Redesigning a minibinder for a Pyrodictiaceae MobB domain protein

The starting design was a 66-residue minibinder that laid two helices against its target, a molybdopterin-guanine dinucleotide biosynthesis protein B (MobB) domain-containing protein from Pyrodictiaceae. All structures and binding effects described here were predicted by computation, and none was measured in a laboratory.

Target sequence: MQLVLLAGSGSGVGKTLLGTMLVEELRRRGLRVGVVKHVHHGVDYRVKDTGRYLEAGASRVVAAGPGEYMLVEPAALGFWDAVRLLGEVDVAVVEGFRLHIGEAVSKGGCVVYIDASRAEPLARGRLVEACPGCLGAALEAVLGLLGEGGCSVGEV

Starting design: MSDEELEEEFAEEAEMFLEGVNVPNFKVKVEDGELVIEIEIDNPEDKEIILRILKLIWEDYKEENQ

A model of the two together, with the target as the first chain:
Amino acid sequence: MQLVLLAGSGSGVGKTLLGTMLVEELRRRGLRVGVVKHVHHGVDYRVKDTGRYLEAGASRVVAAGPGEYMLVEPAALGFWDAVRLLGEVDVAVVEGFRLHIGEAVSKGGCVVYIDASRAEPLARGRLVEACPGCLGAALEAVLGLLGEGGCSVGEV
Amino acid sequence: MSDEELEEEFAEEAEMFLEGVNVPNFKVKVEDGELVIEIEIDNPEDKEIILRILKLIWEDYKEENQ
Repeated sequence: MQLVLLAGSGSGVGKTLLGTMLVEELRRRGLRVGVVKHVHHGVDYRVKDTGRYLEAGASRVVAAGPGEYMLVEPAALGFWDAVRLLGEVDVAVVEGFRLHIGEAVSKGGCVVYIDASRAEPLARGRLVEACPGCLGAALEAVLGLLGEGGCSVGEV
Repeated sequence: MSDEELEEEFAEEAEMFLEGVNVPNFKVKVEDGELVIEIEIDNPEDKEIILRILKLIWEDYKEENQ
């Protein structure tokens, strides 16, 4: 499995946009792609009925649809635990967990850090420093690394 | 969290990062409440990106503890 962690210097710098561009291209290449998103204020479902059941103290909630489902479990989840929950994927795309960049890199992962103060991307080894105005070039650098197997994580 | 405890947590992250990017010689330590990082990097482009990302991670650690 390969891993790419997307971090940024602030909100709205383009992490999700770059992440979705990356997922779309990897899927077009026939790869299985998982996504982990680190959230600070709770997951998006909290404003819906599932959130009401959790506030009432439900141990687990399942929202079942015709073509998808969501399981909500009120538990803290560590960085590698979240990655392992993706199951069998070729690439894990991690949005956030910016305090775990060293841990991700130490296991062989690649990191893209989006910095609003940059005008051009800089790529070196498993590190890519990107900018909001250069996400296309950053995407190409990351795809190059992935194509070489350069973001392969060790046993986690 | 005290400033020294924060610096010690970041020191562990910095060591993992520097090992992960194959920096051959580095020392990370907290002395007298100061975080000291000594790095030998021959290639200037490697030095630039490594130091910038380390600085950004350190700024993230400080923000999370304000």

The binder's first helix, from E13 to V21, lay against the short target helix that begins at I101 and reached across to R126 and L127. Its second helix ran from the target strands carrying Y113, R124 and E129 to the loop carrying R98 and L99, with nonpolar contacts in the middle and salt bridges toward both ends. Each round altered the current lead, meaning the best design so far. Changed residues are always the binder's, and the partners they touched are the target's.

Round 1. I49A/R52F/Y61F altered the second helix. I49 had rested against the target's L122, R124 and L127 to E129, R52 had formed salt bridges with D115 and E129, and Y61 had hydrogen-bonded to the L99 backbone. The variant's predicted hold on the target was weaker. No reliable pose emerged. Lost bulk and lost polar bonds could both have contributed.

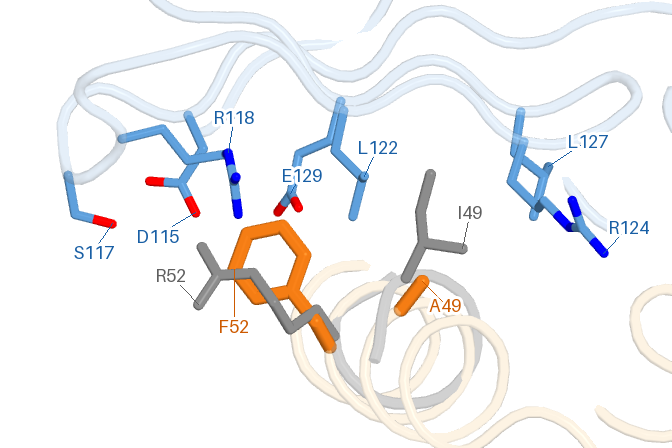
I49A and R52F overlaid on the earlier pose near target D115, L127 and E129, with old side chains gray, new ones orange and target residues blue. Throughout, dashed lines are the polar contacts of just the one model drawn; only those that persist from model to model count as bonds in the text.

Round 2. F17M/L56V/I57L changed the nonpolar middle, where F17 had touched the target's I101, V105 and L127, L56 had touched Y113, and I57 had touched I101. Predicted affinity worsened sharply. The binder could not be placed with confidence. Reshaping these side chains together may have spoiled the fit around I101.

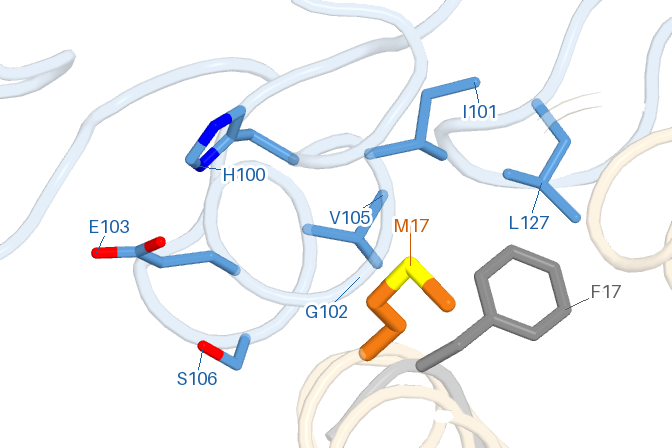
F17M overlaid on the earlier pose, with target I101, V105 and L127.

Round 3. E13M replaced a first-helix glutamate that had hydrogen-bonded to the target backbone at I101 and G102. Next to the current lead, the variant was predicted to bind worse. Its position was uncertain. Backbone NH groups at the start of a helix suit a carboxylate, which methionine probably could not stand in for.

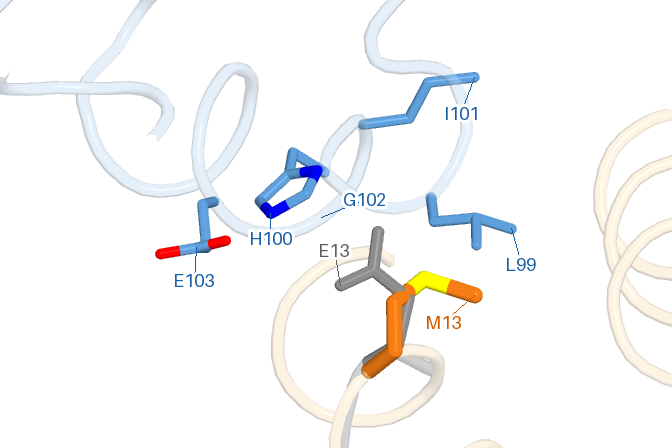
E13M with target residues L99 to E103.

Round 4. Y61R changed the tyrosine that had leaned on the target's L99 and bonded to its backbone. This left the design a weaker predicted binder. With no dependable pose the reason was tentative, but a flexible, charged arginine probably covered leucine less well than a ring did.

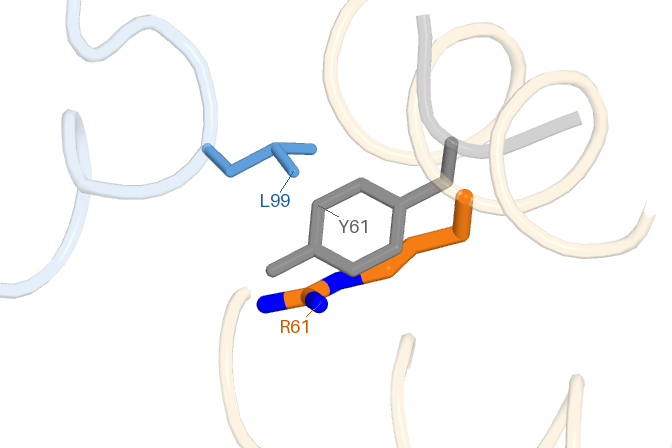
Y61R beside target L99.

Round 5. L56I moved the branch point of a side chain lying against the target's Y113. The variant's predicted binding underperformed the current lead. No clear pose was found. Branching close to the backbone may have fitted poorly with this design's neighboring side chains.

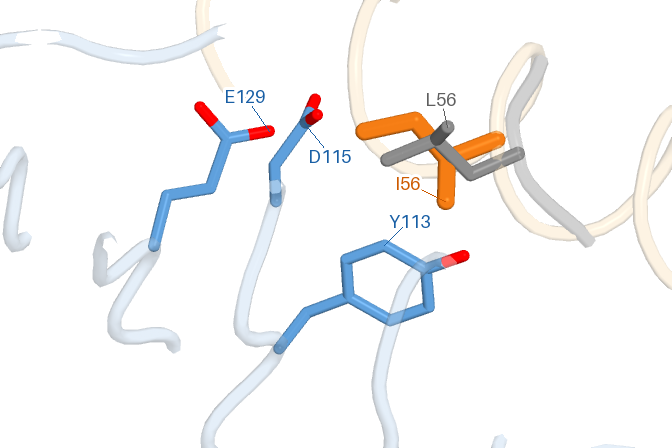
L56I with target Y113, D115 and E129.

Round 6. M16L changed a first-helix residue that had rested on the target's G102 and E103. The variant's predicted hold was stronger, and it became the current lead. L16 kept those partners and also reached S106. The less flexible leucine probably sat more snugly along the target helix.

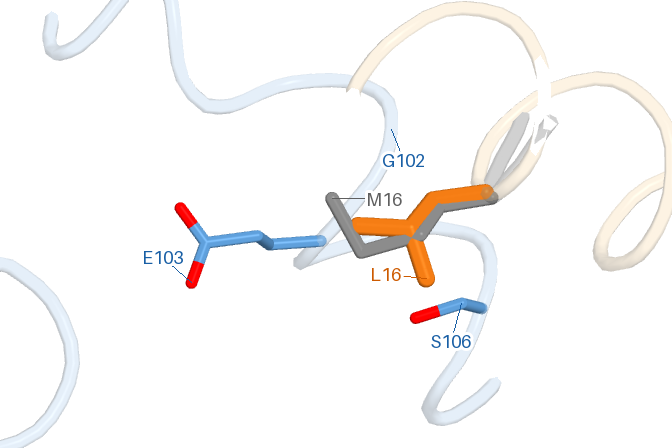
M16L with target G102, E103 and S106.

Round 7. D60F replaced a second-helix aspartate that had formed a salt bridge with the target's R98 and a hydrogen bond with Y113. Computed affinity worsened. The ring lay against R98, I101 and Y113, and the binder's E13 gained a bond to the E103 backbone, but its R52 lost the D115 salt bridge and its E48 and I49 each lost some packing. The new contacts apparently did not repay the losses.

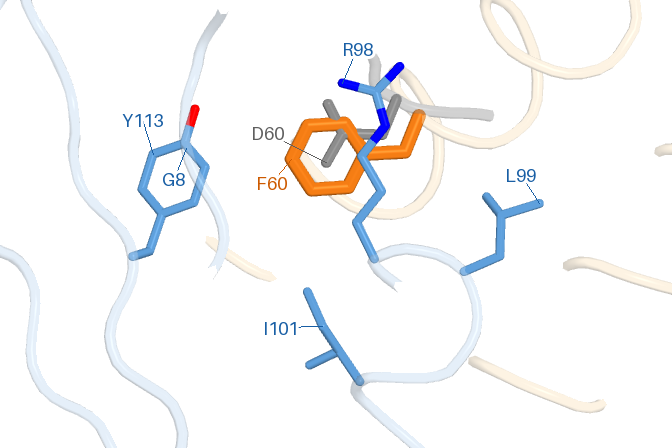
D60F with target R98, I101 and Y113.

Round 8. D46A/I49A/I53M changed the early part of the second helix. D46 had paired with the target's R124, I49 had lain along the neighboring strands, and I53 had touched L127. Compared with the current lead, the variant was predicted to bind far worse. No trustworthy pose resulted. Removing a salt bridge and nearby bulk together probably loosened this end.

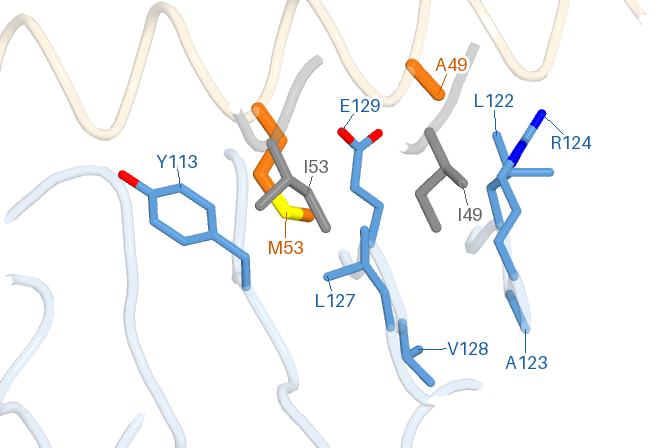
I49A and I53M with target Y113, R124, L127 and E129.

Round 9. L56V shortened the leucine, which in this lead touched the target's Y113 and D115. The change left a much weaker predicted binder. Its placement was unresolved. With the small D60 one helical turn away, valine may have left the area around Y113 underfilled.

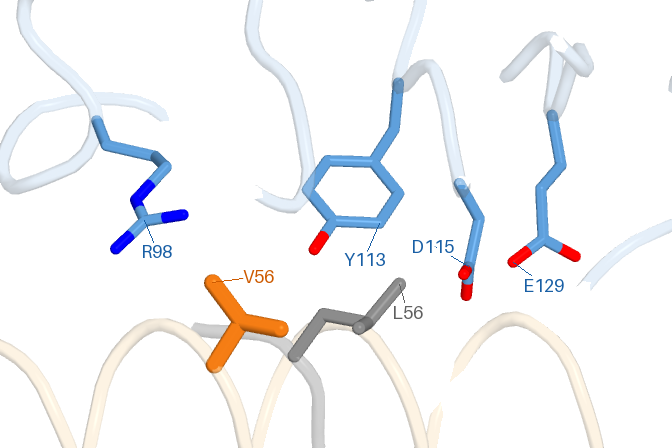
L56V with target R98, Y113, D115 and E129.

Round 10. V21L/E38D/D60F combined changes in the first helix, a strand and the second helix. V21 had touched the target's L127, E38 had no lasting partner, and D60 had bonded to R98 and Y113. Predicted binding outperformed the current lead, and all three changes were kept. L21 reached V105 as well as L127, the binder's F17 gained G102, and D38 stayed clear of the target. F60 made the same trade as in round 7, so the difference lay with V21L, E38D or both. The larger L21 was the likelier cause, perhaps by extending the nonpolar patch.

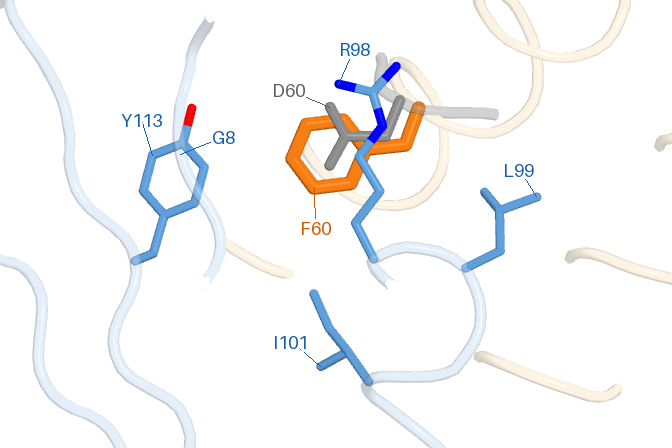
D60F with target G8, R98, I101 and Y113.

Round 11. E13Q/D46A/Y61F changed residues that had bonded to the target's I101 to E103 backbone, R124 and the L99 backbone, respectively. The variant's modelled hold was weaker. Q13 bonded to G102 and E103 but no longer to I101, A46 touched R124 without a salt bridge, and F61 touched L99 without a hydrogen bond. The lost polar bonds probably added up, though no single change could be blamed.

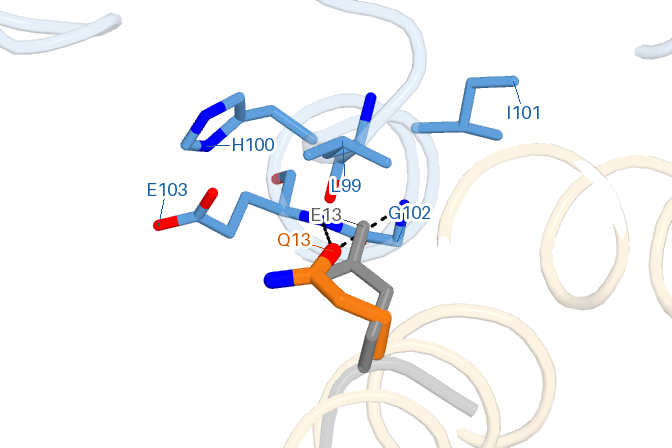
E13Q with target H100, I101, G102 and E103.

Round 12. E13R reversed the charge of the glutamate, which had bonded to the start of the target helix while sitting near the like-charged E103. Predicted affinity fell steeply. R13 formed a salt bridge with E103 and a bond to the L99 backbone, but the original backbone bonds disappeared and the binder's L16 lost G102 and E103. Capping the helix apparently mattered more than pairing with the nearby charge.

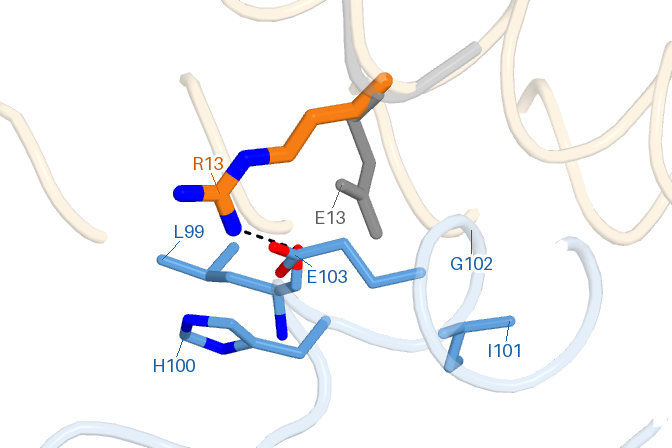
E13R with target L99, G102 and E103.

Round 13. D46H/R52N/E63M replaced second-helix residues that had formed salt bridges with the target's R124, E129 and R98, respectively. Against the current lead, the variant was predicted to bind far worse. H46 rested on R124, N52 hydrogen-bonded to E129, and M63 only grazed R98. The binder's N43 also lost its bond to R124. Neutral contacts seemed a poor substitute for the charge pairs.

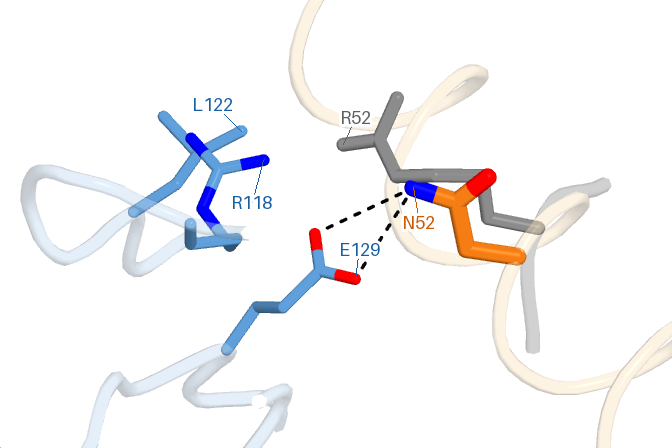
R52N with target R118, L122 and E129.

Round 14. D46N/I49V/E63I changed the partners of the target's R124 and R98, along with the isoleucine lying on L122, R124, L127 and E129. This left a far weaker predicted binder. No convincing pose was obtained. The loss of both acids was a plausible cause, although the smaller valine may have shared the blame.

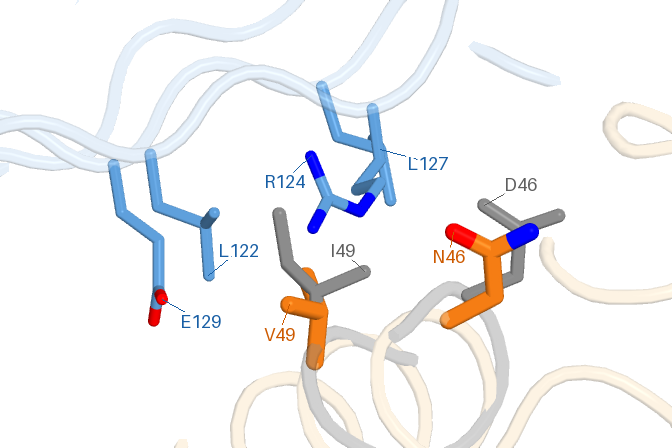
I49V and D46N with target L122, R124, L127 and E129.

Round 15. F17V/F60Y/E64Y spanned both helices. F17 had covered the target's I101, G102, V105 and L127, F60 had met R98, I101 and Y113, and E64 had paired with R98 and touched L99. Predicted binding fell far short of the current lead. The pose was too uncertain to interpret. A gap at position 17, an awkward hydroxyl at 60 or the missing charge at 64 could each have mattered.

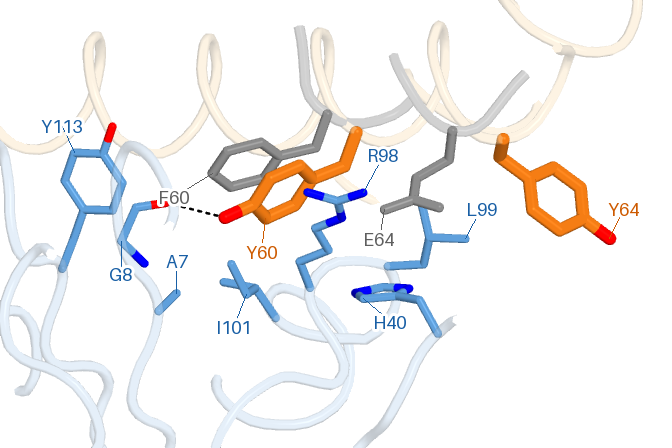
F60Y and E64Y with target R98, L99, I101 and Y113.

Round 16. L56V again shortened the leucine on the target's Y113, now in a lead carrying L21, D38 and F60. The variant's predicted hold was stronger, and it became the current lead. V56 still touched Y113, the binder's I53 shifted from L127 to Y113, and its F60 reached A7. Unlike in round 9, a large ring sat one turn away, and the smaller valine may have let it settle deeper.

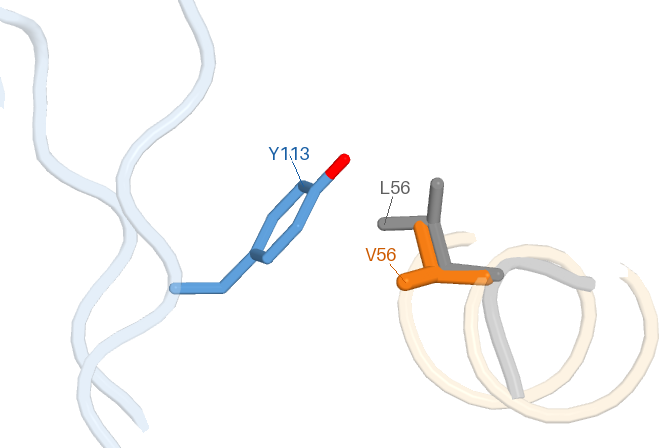
L56V beside target Y113.

Round 17. L16Q/I50L/I57V changed L16, which had lain on the target's G102, E103 and S106, I50, which had only brushed L127, and I57, which had touched I101. Computed affinity worsened greatly. The binder found no settled position. A polar residue at 16 and a shorter one at 57 probably thinned the nonpolar contact.

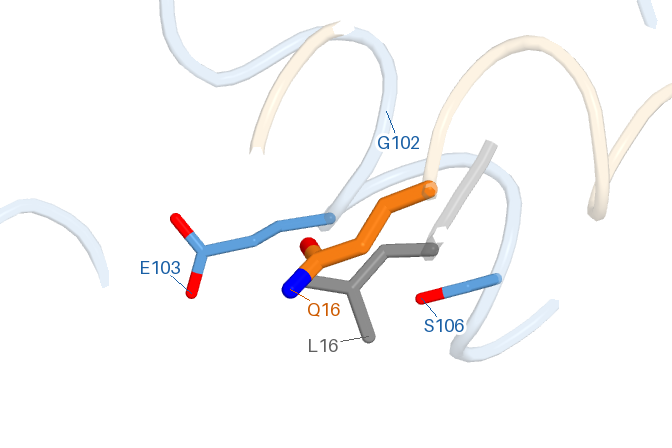
L16Q with target G102, E103 and S106.

Round 18. A11L/E12R/Y61F changed two first-helix residues with no lasting target contact, plus the tyrosine that had touched and hydrogen-bonded to the target's L99. Next to the current lead, the variant was predicted to bind better, and all three changes were kept. L11 and R12 stayed off the target, F61 kept the L99 contact without the bond, and the binder's E13 now touched L99 too. The hydroxyl seemed dispensable here, but the contacts did not clearly explain the gain.

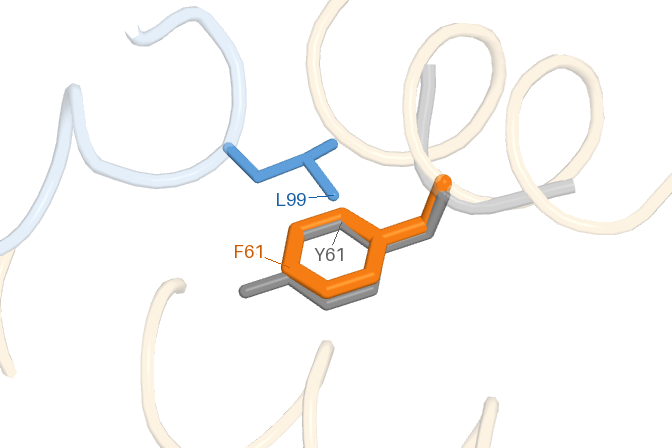
Y61F beside target L99.

Round 19. E64F replaced the glutamate that had paired with the target's R98 and rested on L99. The variant's predicted binding underperformed the current lead by a wide margin. F64 found no steady partner, the binder's E13 lost its packing against G102, and its N43 lost the bond to R124. The ring apparently gave up a salt bridge for nothing in return.

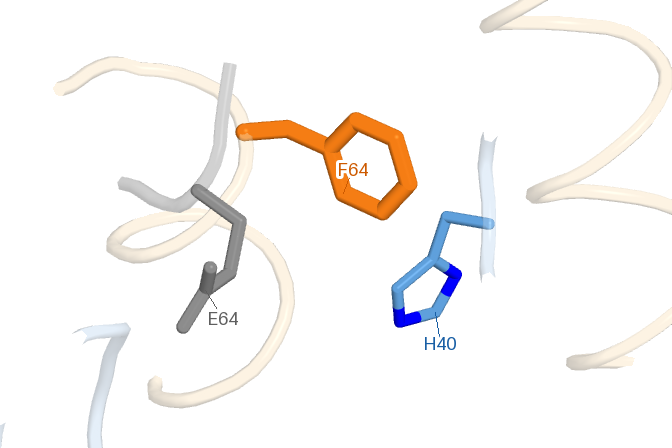
E64F near target H40, with the old binder overlaid on the new pose.

The best design overall came from round 18 and carried A11L/E12R/M16L/V21L/E38D/L56V/D60F/Y61F. It was predicted to bind far better than the start, with a confidently modelled interface.

Final design: MSDEELEEEFLREAELFLEGLNVPNFKVKVEDGELVIDIEIDNPEDKEIILRILKVIWEFFKEENQ

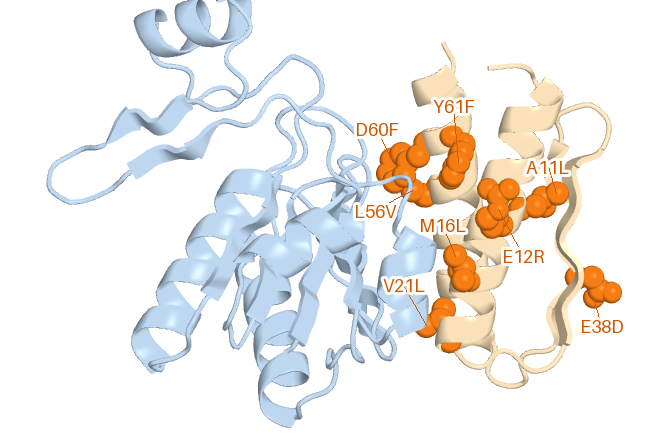
The final complex, with the target pale blue, the binder pale orange and side chains that differ from the start as orange spheres.

The predictions favor a binder with a closely fitted nonpolar middle. On the first helix, that means L16 along the target's G102, E103 and S106, F17 over I101, V105 and L127, and L21 against V105 and L127. On the second, it means I49 on the target's strands, I53 and V56 on Y113, I57 on I101, F60 among A7, R98, I101 and Y113, and a ring at 61 on L99. These sizes depend on one another. D60F helped the prediction only alongside V21L/E38D, and L56V only once all three were present.

Around that middle, the predictions favor charged side chains: E13 capping the target helix, E45 and D46 facing R124, R52 facing E129, and E63 and E64 facing R98. The clearest things to avoid are methionine or arginine at binder position 13, arginine at 61 and phenylalanine at 64. Neutralizing positions 46, 52 or 63 and shrinking 17, 49 or 57 also accompanied weaker predicted binding, though only in combined changes, so their individual costs remain uncertain.